# Substitutions in a nanobody against a Thiothrix ProQ/FINO family protein

A helix-borne tryptophan was the landmark of this site on a ProQ/FINO family protein from Thiothrix, with leucines, a proline and charged side chains around it. The binder was a 115-residue nanobody. All structures and binding effects described here were predicted by computation, and none was measured.

Target sequence, possibly one domain of the protein: MNGFNVWLNFQPLALGIDKDLFKLVNDEQFPGGSKKVVQKVLKMHTRHGRYLAALVQGGERYQLEGVINGVVSEPERLWAAEKIKARQ

Starting nanobody: QVQLQESGGGLVQAGGSLRLSCAASGSISSYEFMTWYRQAPGKQREWVATMDYFGGTGYASSVEGRFTLSRDNAKNTVYLQMNSLKPEDTAVYYCNLVDSYGSYWGQGTQVTVSS

In silico complex, binder last:
Amino acid sequence: MNGFNVWLNFQPLALGIDKDLFKLVNDEQFPGGSKKVVQKVLKMHTRHGRYLAALVQGGERYQLEGVINGVVSEPERLWAAEKIKARQ
Amino acid sequence: QVQLQESGGGLVQAGGSLRLSCAASGSISSYEFMTWYRQAPGKQREWVATMDYFGGTGYASSVEGRFTLSRDNAKNTVYLQMNSLKPEDTAVYYCNLVDSYGSYWGQGTQVTVSS
């Protein structure tokens, strides 16, 4: 995770990114690695205020390597706005 | 490839309740969004509610407090519990999933709320 600017800068992640993260963990550190760990890390990251703000702003979604893959849709922007509002 | 099937629509009196289901065939990623839209005759499609895999929900102001999303990941199914229904809620309700390959839509389920 530490080597990926998209992640470090809280840019909108490509949909399905959990599959890429799971593959990375399995290949490098934990053969048969825990799906729950990947899901927990992704949940924590995508609930961060900077990430929610990035979703509200919209724009492109990125794979970890920086390749554009998708856009933040209006429902996702609205969802993120509601999550920010609920924190206040 | 994902296919979506909505169910649970019907005719109900104002003040009543319905539960809609959106069942997905195939594997759903943990980082994907499931959205309900609705469309009344002669009107543009309207966002109703969105849920991510981790259970985070967002609602349009017109339905907030009355509609509740939930998810059964073992069944690949998202539910929309609709309470305190009003005639204004009459529409075809559509389930939508977006993933890295595209956007998937169900066929819709009719909800009719009589006064």

Numbering runs sequentially along each chain, without an antibody scheme. At the start, the binder's Phe33, Thr50 and Asp52 lay against that tryptophan, the target's Trp79. Each step tested one substitution in the parent sequence, meaning the best design up to then.

## 1. Serine 29 to threonine

Compared with the parent sequence, the binder carrying serine 29 to threonine showed essentially no change in predicted affinity. In CDR1, Ser29 had grazed the target's Asp18 and Lys19, and threonine grazed only Lys19. The binder's Thr57 gained a backbone hydrogen bond to the target's Lys83. An extra methyl group probably mattered little at so peripheral a position, and serine stayed.

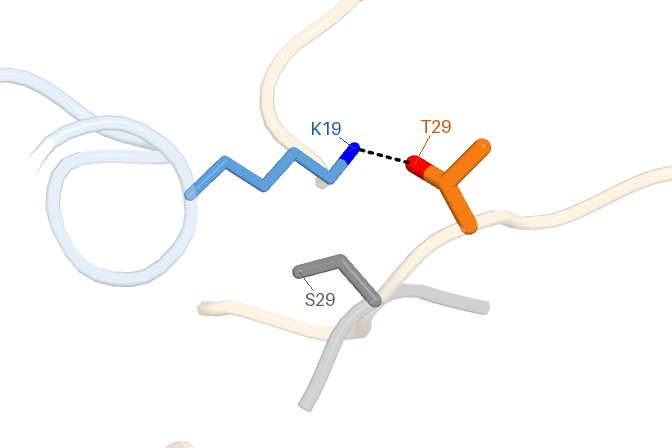
Serine 29 to threonine near target Lys19, with the old binder overlaid on the new pose, the old side chain gray, the new one orange and target residues blue. In every panel, a dashed line is a polar contact in that particular model; the text counts only contacts that most of the models share.

## 2. Glycine 55 to phenylalanine

Glycine 55 to phenylalanine was predicted to bind far more weakly than the parent sequence. This CDR2 glycine had only brushed the target's Arg47, and the variant could not be placed reliably. The ring may have lacked room, or the loop may have needed glycine's backbone freedom. Glycine was retained.

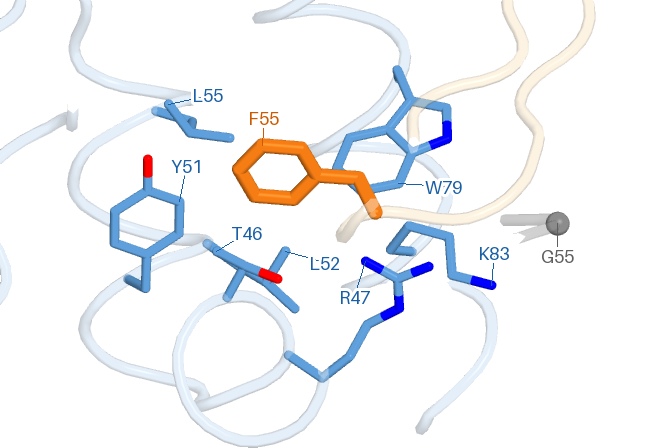
Glycine 55 to phenylalanine, with the variant overlaid on the earlier pose near target Thr46, Arg47, Tyr51 and Trp79.

## 3. Phenylalanine 33 to tryptophan

Predicted affinity after phenylalanine 33 to tryptophan turned out higher. Both side chains at this CDR1 position rested against the target's Glu76 and Trp79, so new partners did not explain the gain. The larger indole plausibly covered the same surface more fully. This variant became the parent sequence.

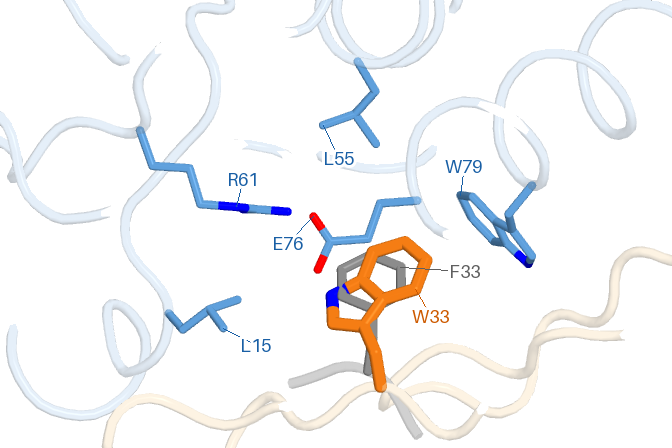
Phenylalanine 33 to tryptophan among target Leu15, Leu55, Arg61, Glu76 and Trp79.

## 4. Glycine 56 to aspartate

As a result of glycine 56 to aspartate, the binder gained predicted affinity. Aspartate kept this CDR2 position's backbone hydrogen bond to the target's Trp79, while its side chain settled against the target's Arg47 and formed a salt bridge. Adding a complementary charge without losing the backbone contact likely accounted for the gain. Asp56 joined Trp33 in the parent sequence.

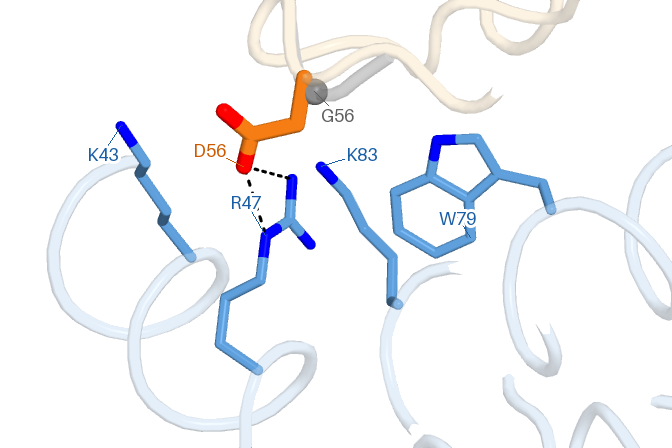
Glycine 56 to aspartate beside target Lys43, Arg47, Trp79 and Lys83.

## 5. Glycine 58 to arginine

The glycine 58 to arginine substitution seemed to hurt predicted binding badly. In CDR2, Gly58 had made slight contact with the target's Trp79 and Glu82. Arginine could in principle have paired with that glutamate, but no dependable binding arrangement emerged, perhaps because there was no space for a long side chain. The substitution was dropped.

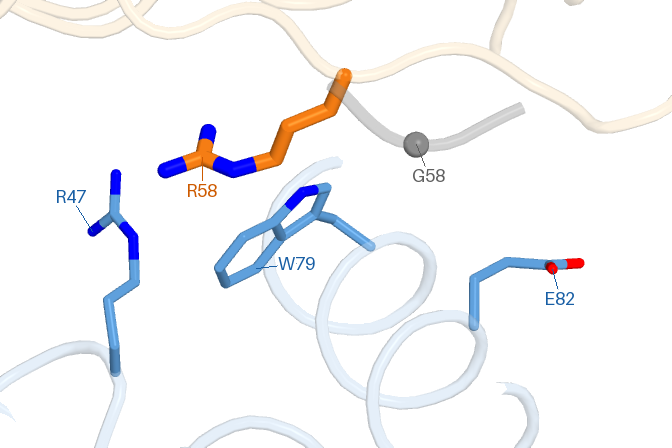
Glycine 58 to arginine near target Arg47, Trp79 and Glu82.

## 6. Phenylalanine 54 to methionine

Against the target, the phenylalanine 54 to methionine variant was predicted to perform far worse than the parent sequence. The CDR2 ring had lain across the target's helical Gln39, Leu42 and Lys43, whereas methionine reached only Leu42 and Lys43. The binder's Tyr53 also lost its hydrogen bond to Gln39, although Trp33 gained one to the target's Glu76. A flexible chain apparently could not replace the broad ring, which was kept.

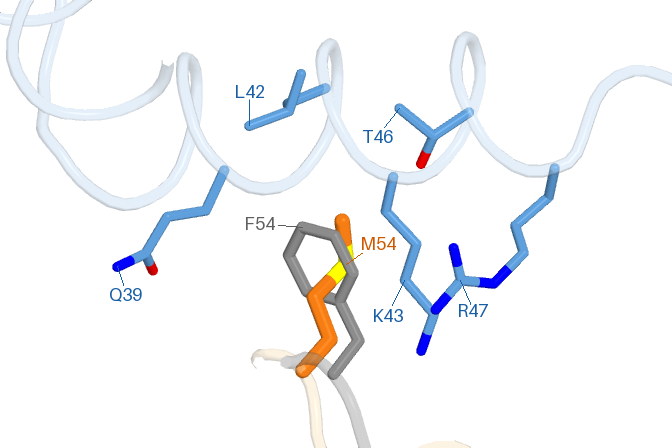
Phenylalanine 54 to methionine facing target Gln39, Leu42 and Lys43.

## 7. Phenylalanine 54 to leucine

Relative to the parent sequence, the binder carrying phenylalanine 54 to leucine showed a large loss of predicted affinity. Leucine kept the contact with the target's Lys43 but left Gln39 and Leu42. The hydrogen bond from the binder's Trp33 to the target's Glu76 appeared again without making up the difference. Hydrophobicity alone seemed insufficient, and Phe54 remained.

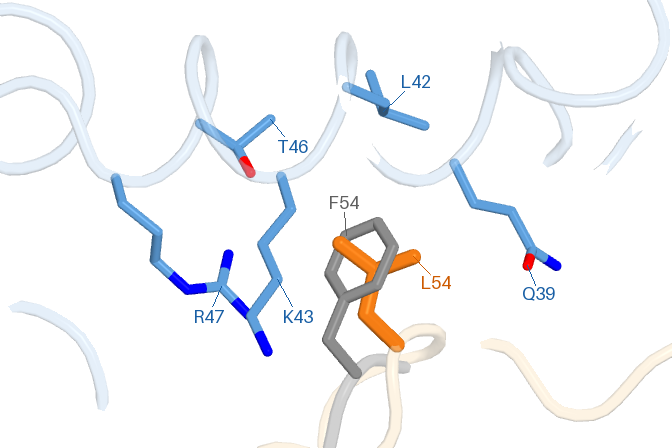
Phenylalanine 54 to leucine alongside target Gln39, Leu42 and Lys43.

## 8. Phenylalanine 54 to glutamine

Phenylalanine 54 to glutamine came out far weaker than the parent sequence in predicted binding. Glutamine touched the target's Lys43 and hydrogen-bonded to Thr46, but gave up Gln39 and Leu42. The binder's Tyr53 met Leu42 while losing its bond to Gln39, and framework Trp47 lost contact with the target's Pro75. The new polar contact was probably poor compensation for the ring's coverage. The parent sequence stood.

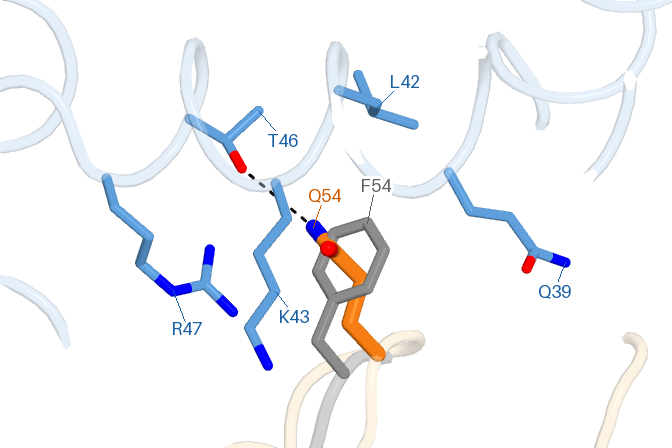
Phenylalanine 54 to glutamine near target Gln39, Leu42, Lys43 and Thr46.

## 9. Aspartate 52 to glutamate

Modelled affinity following aspartate 52 to glutamate was lower. Both acids at this CDR2 position formed a salt bridge with the target's Arg47 and lay against Trp79, so the contacts left the loss unexplained. The extra methylene may have made the same pairing less comfortable. Aspartate was kept.

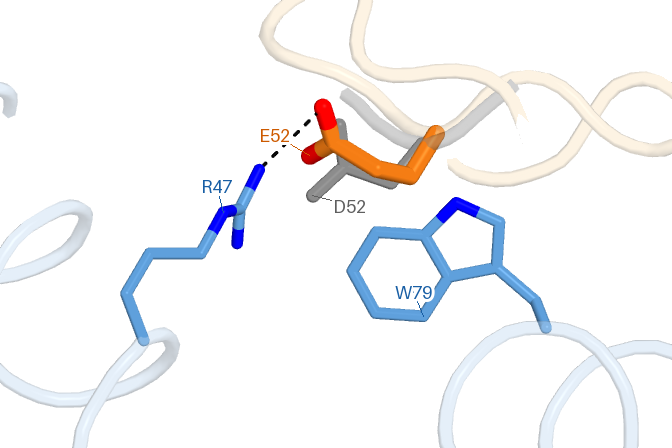
Aspartate 52 to glutamate with target Arg47 and Trp79.

## 10. Phenylalanine 54 to isoleucine

With phenylalanine 54 to isoleucine, much predicted affinity was lost. Of the ring's target partners, isoleucine retained only Lys43, although the binder's Tyr53 picked up Leu42.

CDR1 contacts shifted too. The binder's Glu32 left the target's Leu15, lost a hydrogen bond to the Gly16 backbone and escaped its like-charge neighbor, Asp18. The binder's Ser30 instead bonded to Asp18, and Tyr31 met Leu15. Like the other replacements, isoleucine missed Gln39, suggesting that the ring's reach and flat shape mattered. It was not adopted.

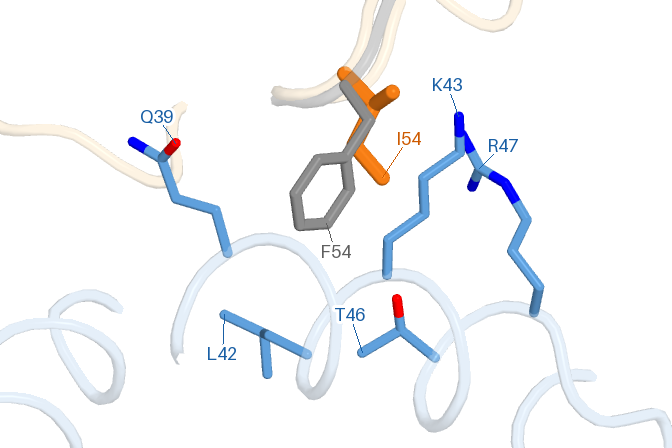
Phenylalanine 54 to isoleucine opposite target Gln39, Leu42 and Lys43.

## 11. Glycine 58 to tryptophan

Changing glycine 58 to tryptophan appeared to do great harm to predicted binding. Where glycine had skimmed the target's Trp79 and Glu82, tryptophan left the complex without a trustworthy model. Arginine had done the same despite its different chemistry, pointing to bulk or backbone constraints as the likely cause. Gly58 stayed.

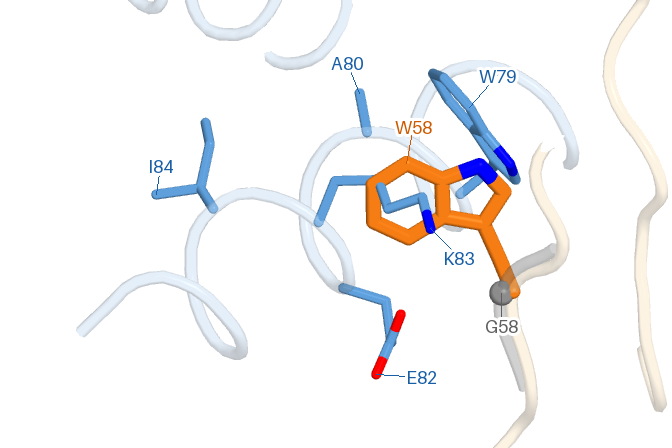
Glycine 58 to tryptophan, with the variant overlaid on the earlier pose near target Trp79, Glu82 and Lys83.

## 12. Tryptophan 33 to phenylalanine

The tryptophan 33 to phenylalanine variant performed worse than the parent sequence in predicted binding. Phenylalanine still met the target's Glu76 and Trp79 and also touched Leu15, but the binder's Asp52 lost its salt bridge to the target's Arg47. This reversal of step 3 suggested that the larger ring remained useful with Asp56 present. Tryptophan was retained.

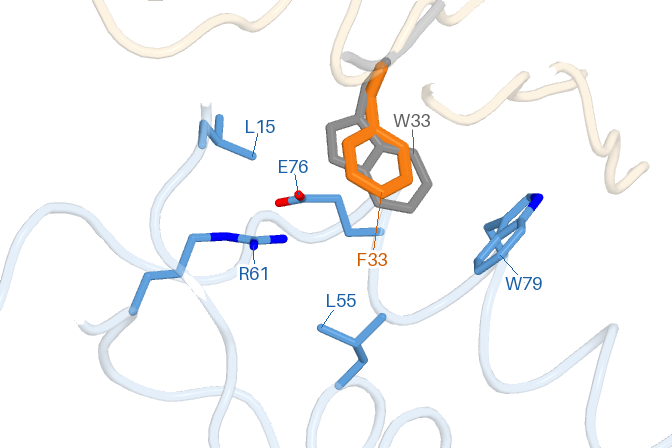
Tryptophan 33 to phenylalanine among target Leu15, Glu76 and Trp79.

## 13. Tryptophan 33 to lysine

Set against the parent sequence, the binder carrying tryptophan 33 to lysine showed a steep fall in predicted affinity. Lysine lay against the target's Glu76 and formed a salt bridge with it, but lost Trp79 and brought positive charge close to Arg61. The binder's Phe54 also lost the target's Gln39. Aromatic surface seemed worth more here than an ion pair beside a repelling charge, and Trp33 stayed.

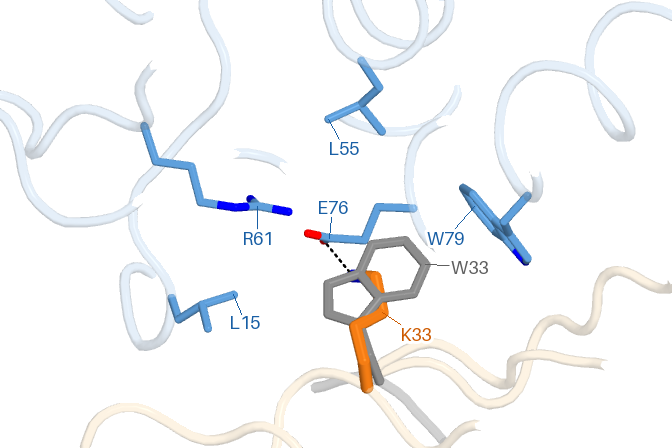
Tryptophan 33 to lysine near target Arg61, Glu76 and Trp79.

## 14. Threonine 57 to tyrosine

Threonine 57 to tyrosine gave weaker computed binding than the parent sequence. Either CDR2 residue hydrogen-bonded through the backbone to the target's Lys83, and the ring added no contact. CDR1 contacts shifted as in step 10, with Ser30 and Tyr31 taking over from Glu32, and Tyr31 also reached the target's Leu42. These changes did not clearly explain the loss. Threonine remained.

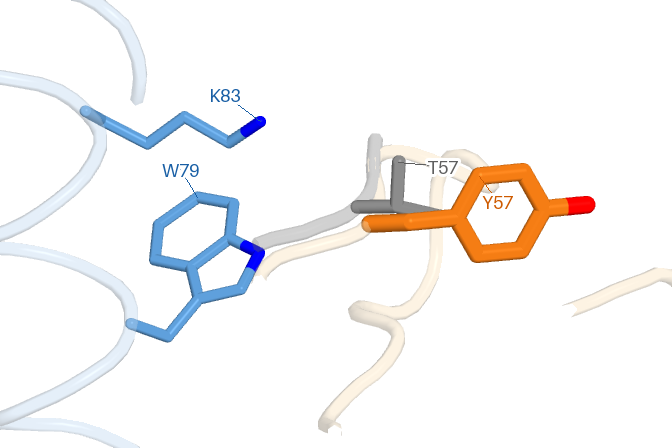
Threonine 57 to tyrosine beside target Trp79 and Lys83.

## 15. Aspartate 52 to proline

Expected affinity after aspartate 52 to proline turned out far lower. Aspartate had paired with the target's Arg47 and rested against Trp79, whereas the proline variant could not be positioned with confidence. Proline removed the charge and restricted the backbone, and either could have disrupted CDR2. Together with glutamate, it suggested a need for a short acid, so Asp52 was kept.

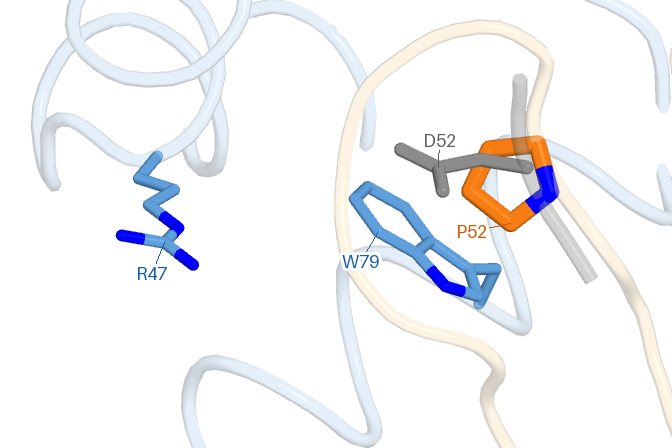
Aspartate 52 to proline near target Arg47 and Trp79.

## 16. Threonine 50 to arginine

As a result of threonine 50 to arginine, predicted affinity dropped sharply. The compact CDR2 threonine had sat against the target's Trp79, and no reliable complex was obtained with arginine. A long, charged side chain probably crowded this contact. The substitution was discarded.

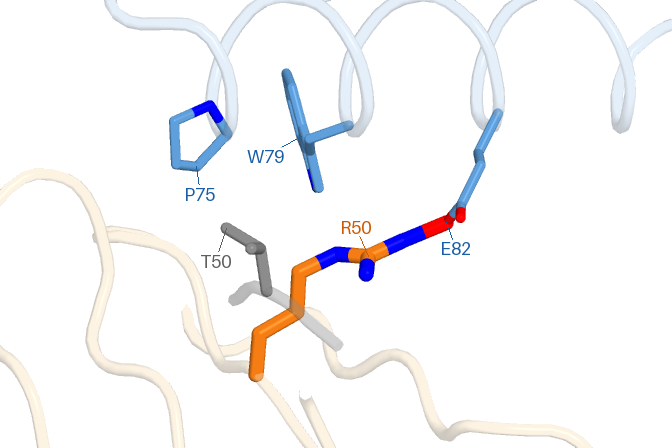
Threonine 50 to arginine near target Pro75, Trp79 and Glu82.

## The resulting design and what the target favored

The best design came from step 4 and carried phenylalanine 33 to tryptophan and glycine 56 to aspartate. It was predicted to bind far better than the starting nanobody, with moderate confidence in the modelled interface.

Final nanobody: QVQLQESGGGLVQAGGSLRLSCAASGSISSYEWMTWYRQAPGKQREWVATMDYFGDTGYASSVEGRFTLSRDNAKNTVYLQMNSLKPEDTAVYYCNLVDSYGSYWGQGTQVTVSS

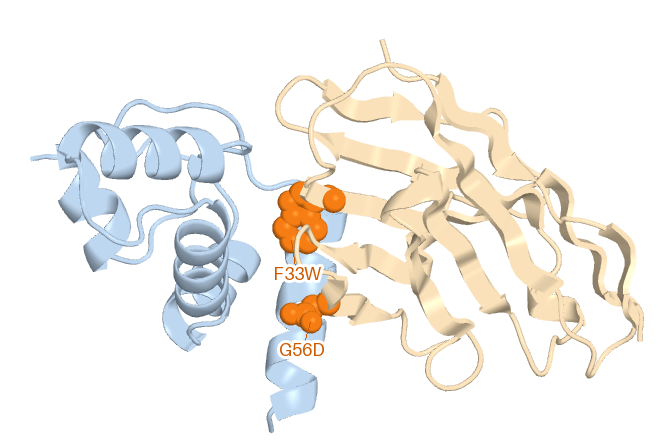
The final complex, with the target pale blue, the binder pale orange and the substituted side chains, Trp33 and Asp56, as orange spheres.

The binder's Thr35, Tyr37 and Trp47 covered the target's Pro75, but were never varied. Also untested were the binder's Glu32 and Glu64, which remained near like charges on the target's Asp18 and Glu82.

The predictions favored a binder that surrounded the target's Trp79 and offered negative charge to its Arg47. On the binder, that meant a large aromatic at 33, compact threonine at 50, short acids at 52 and 56, and phenylalanine at 54 spanning the target's Gln39, Leu42 and Lys43. They argued against non-aromatic replacements at 54, proline or a longer acid at 52, positive charge at 33 or 50, tyrosine at 57, and bulky side chains in place of Gly55 or Gly58.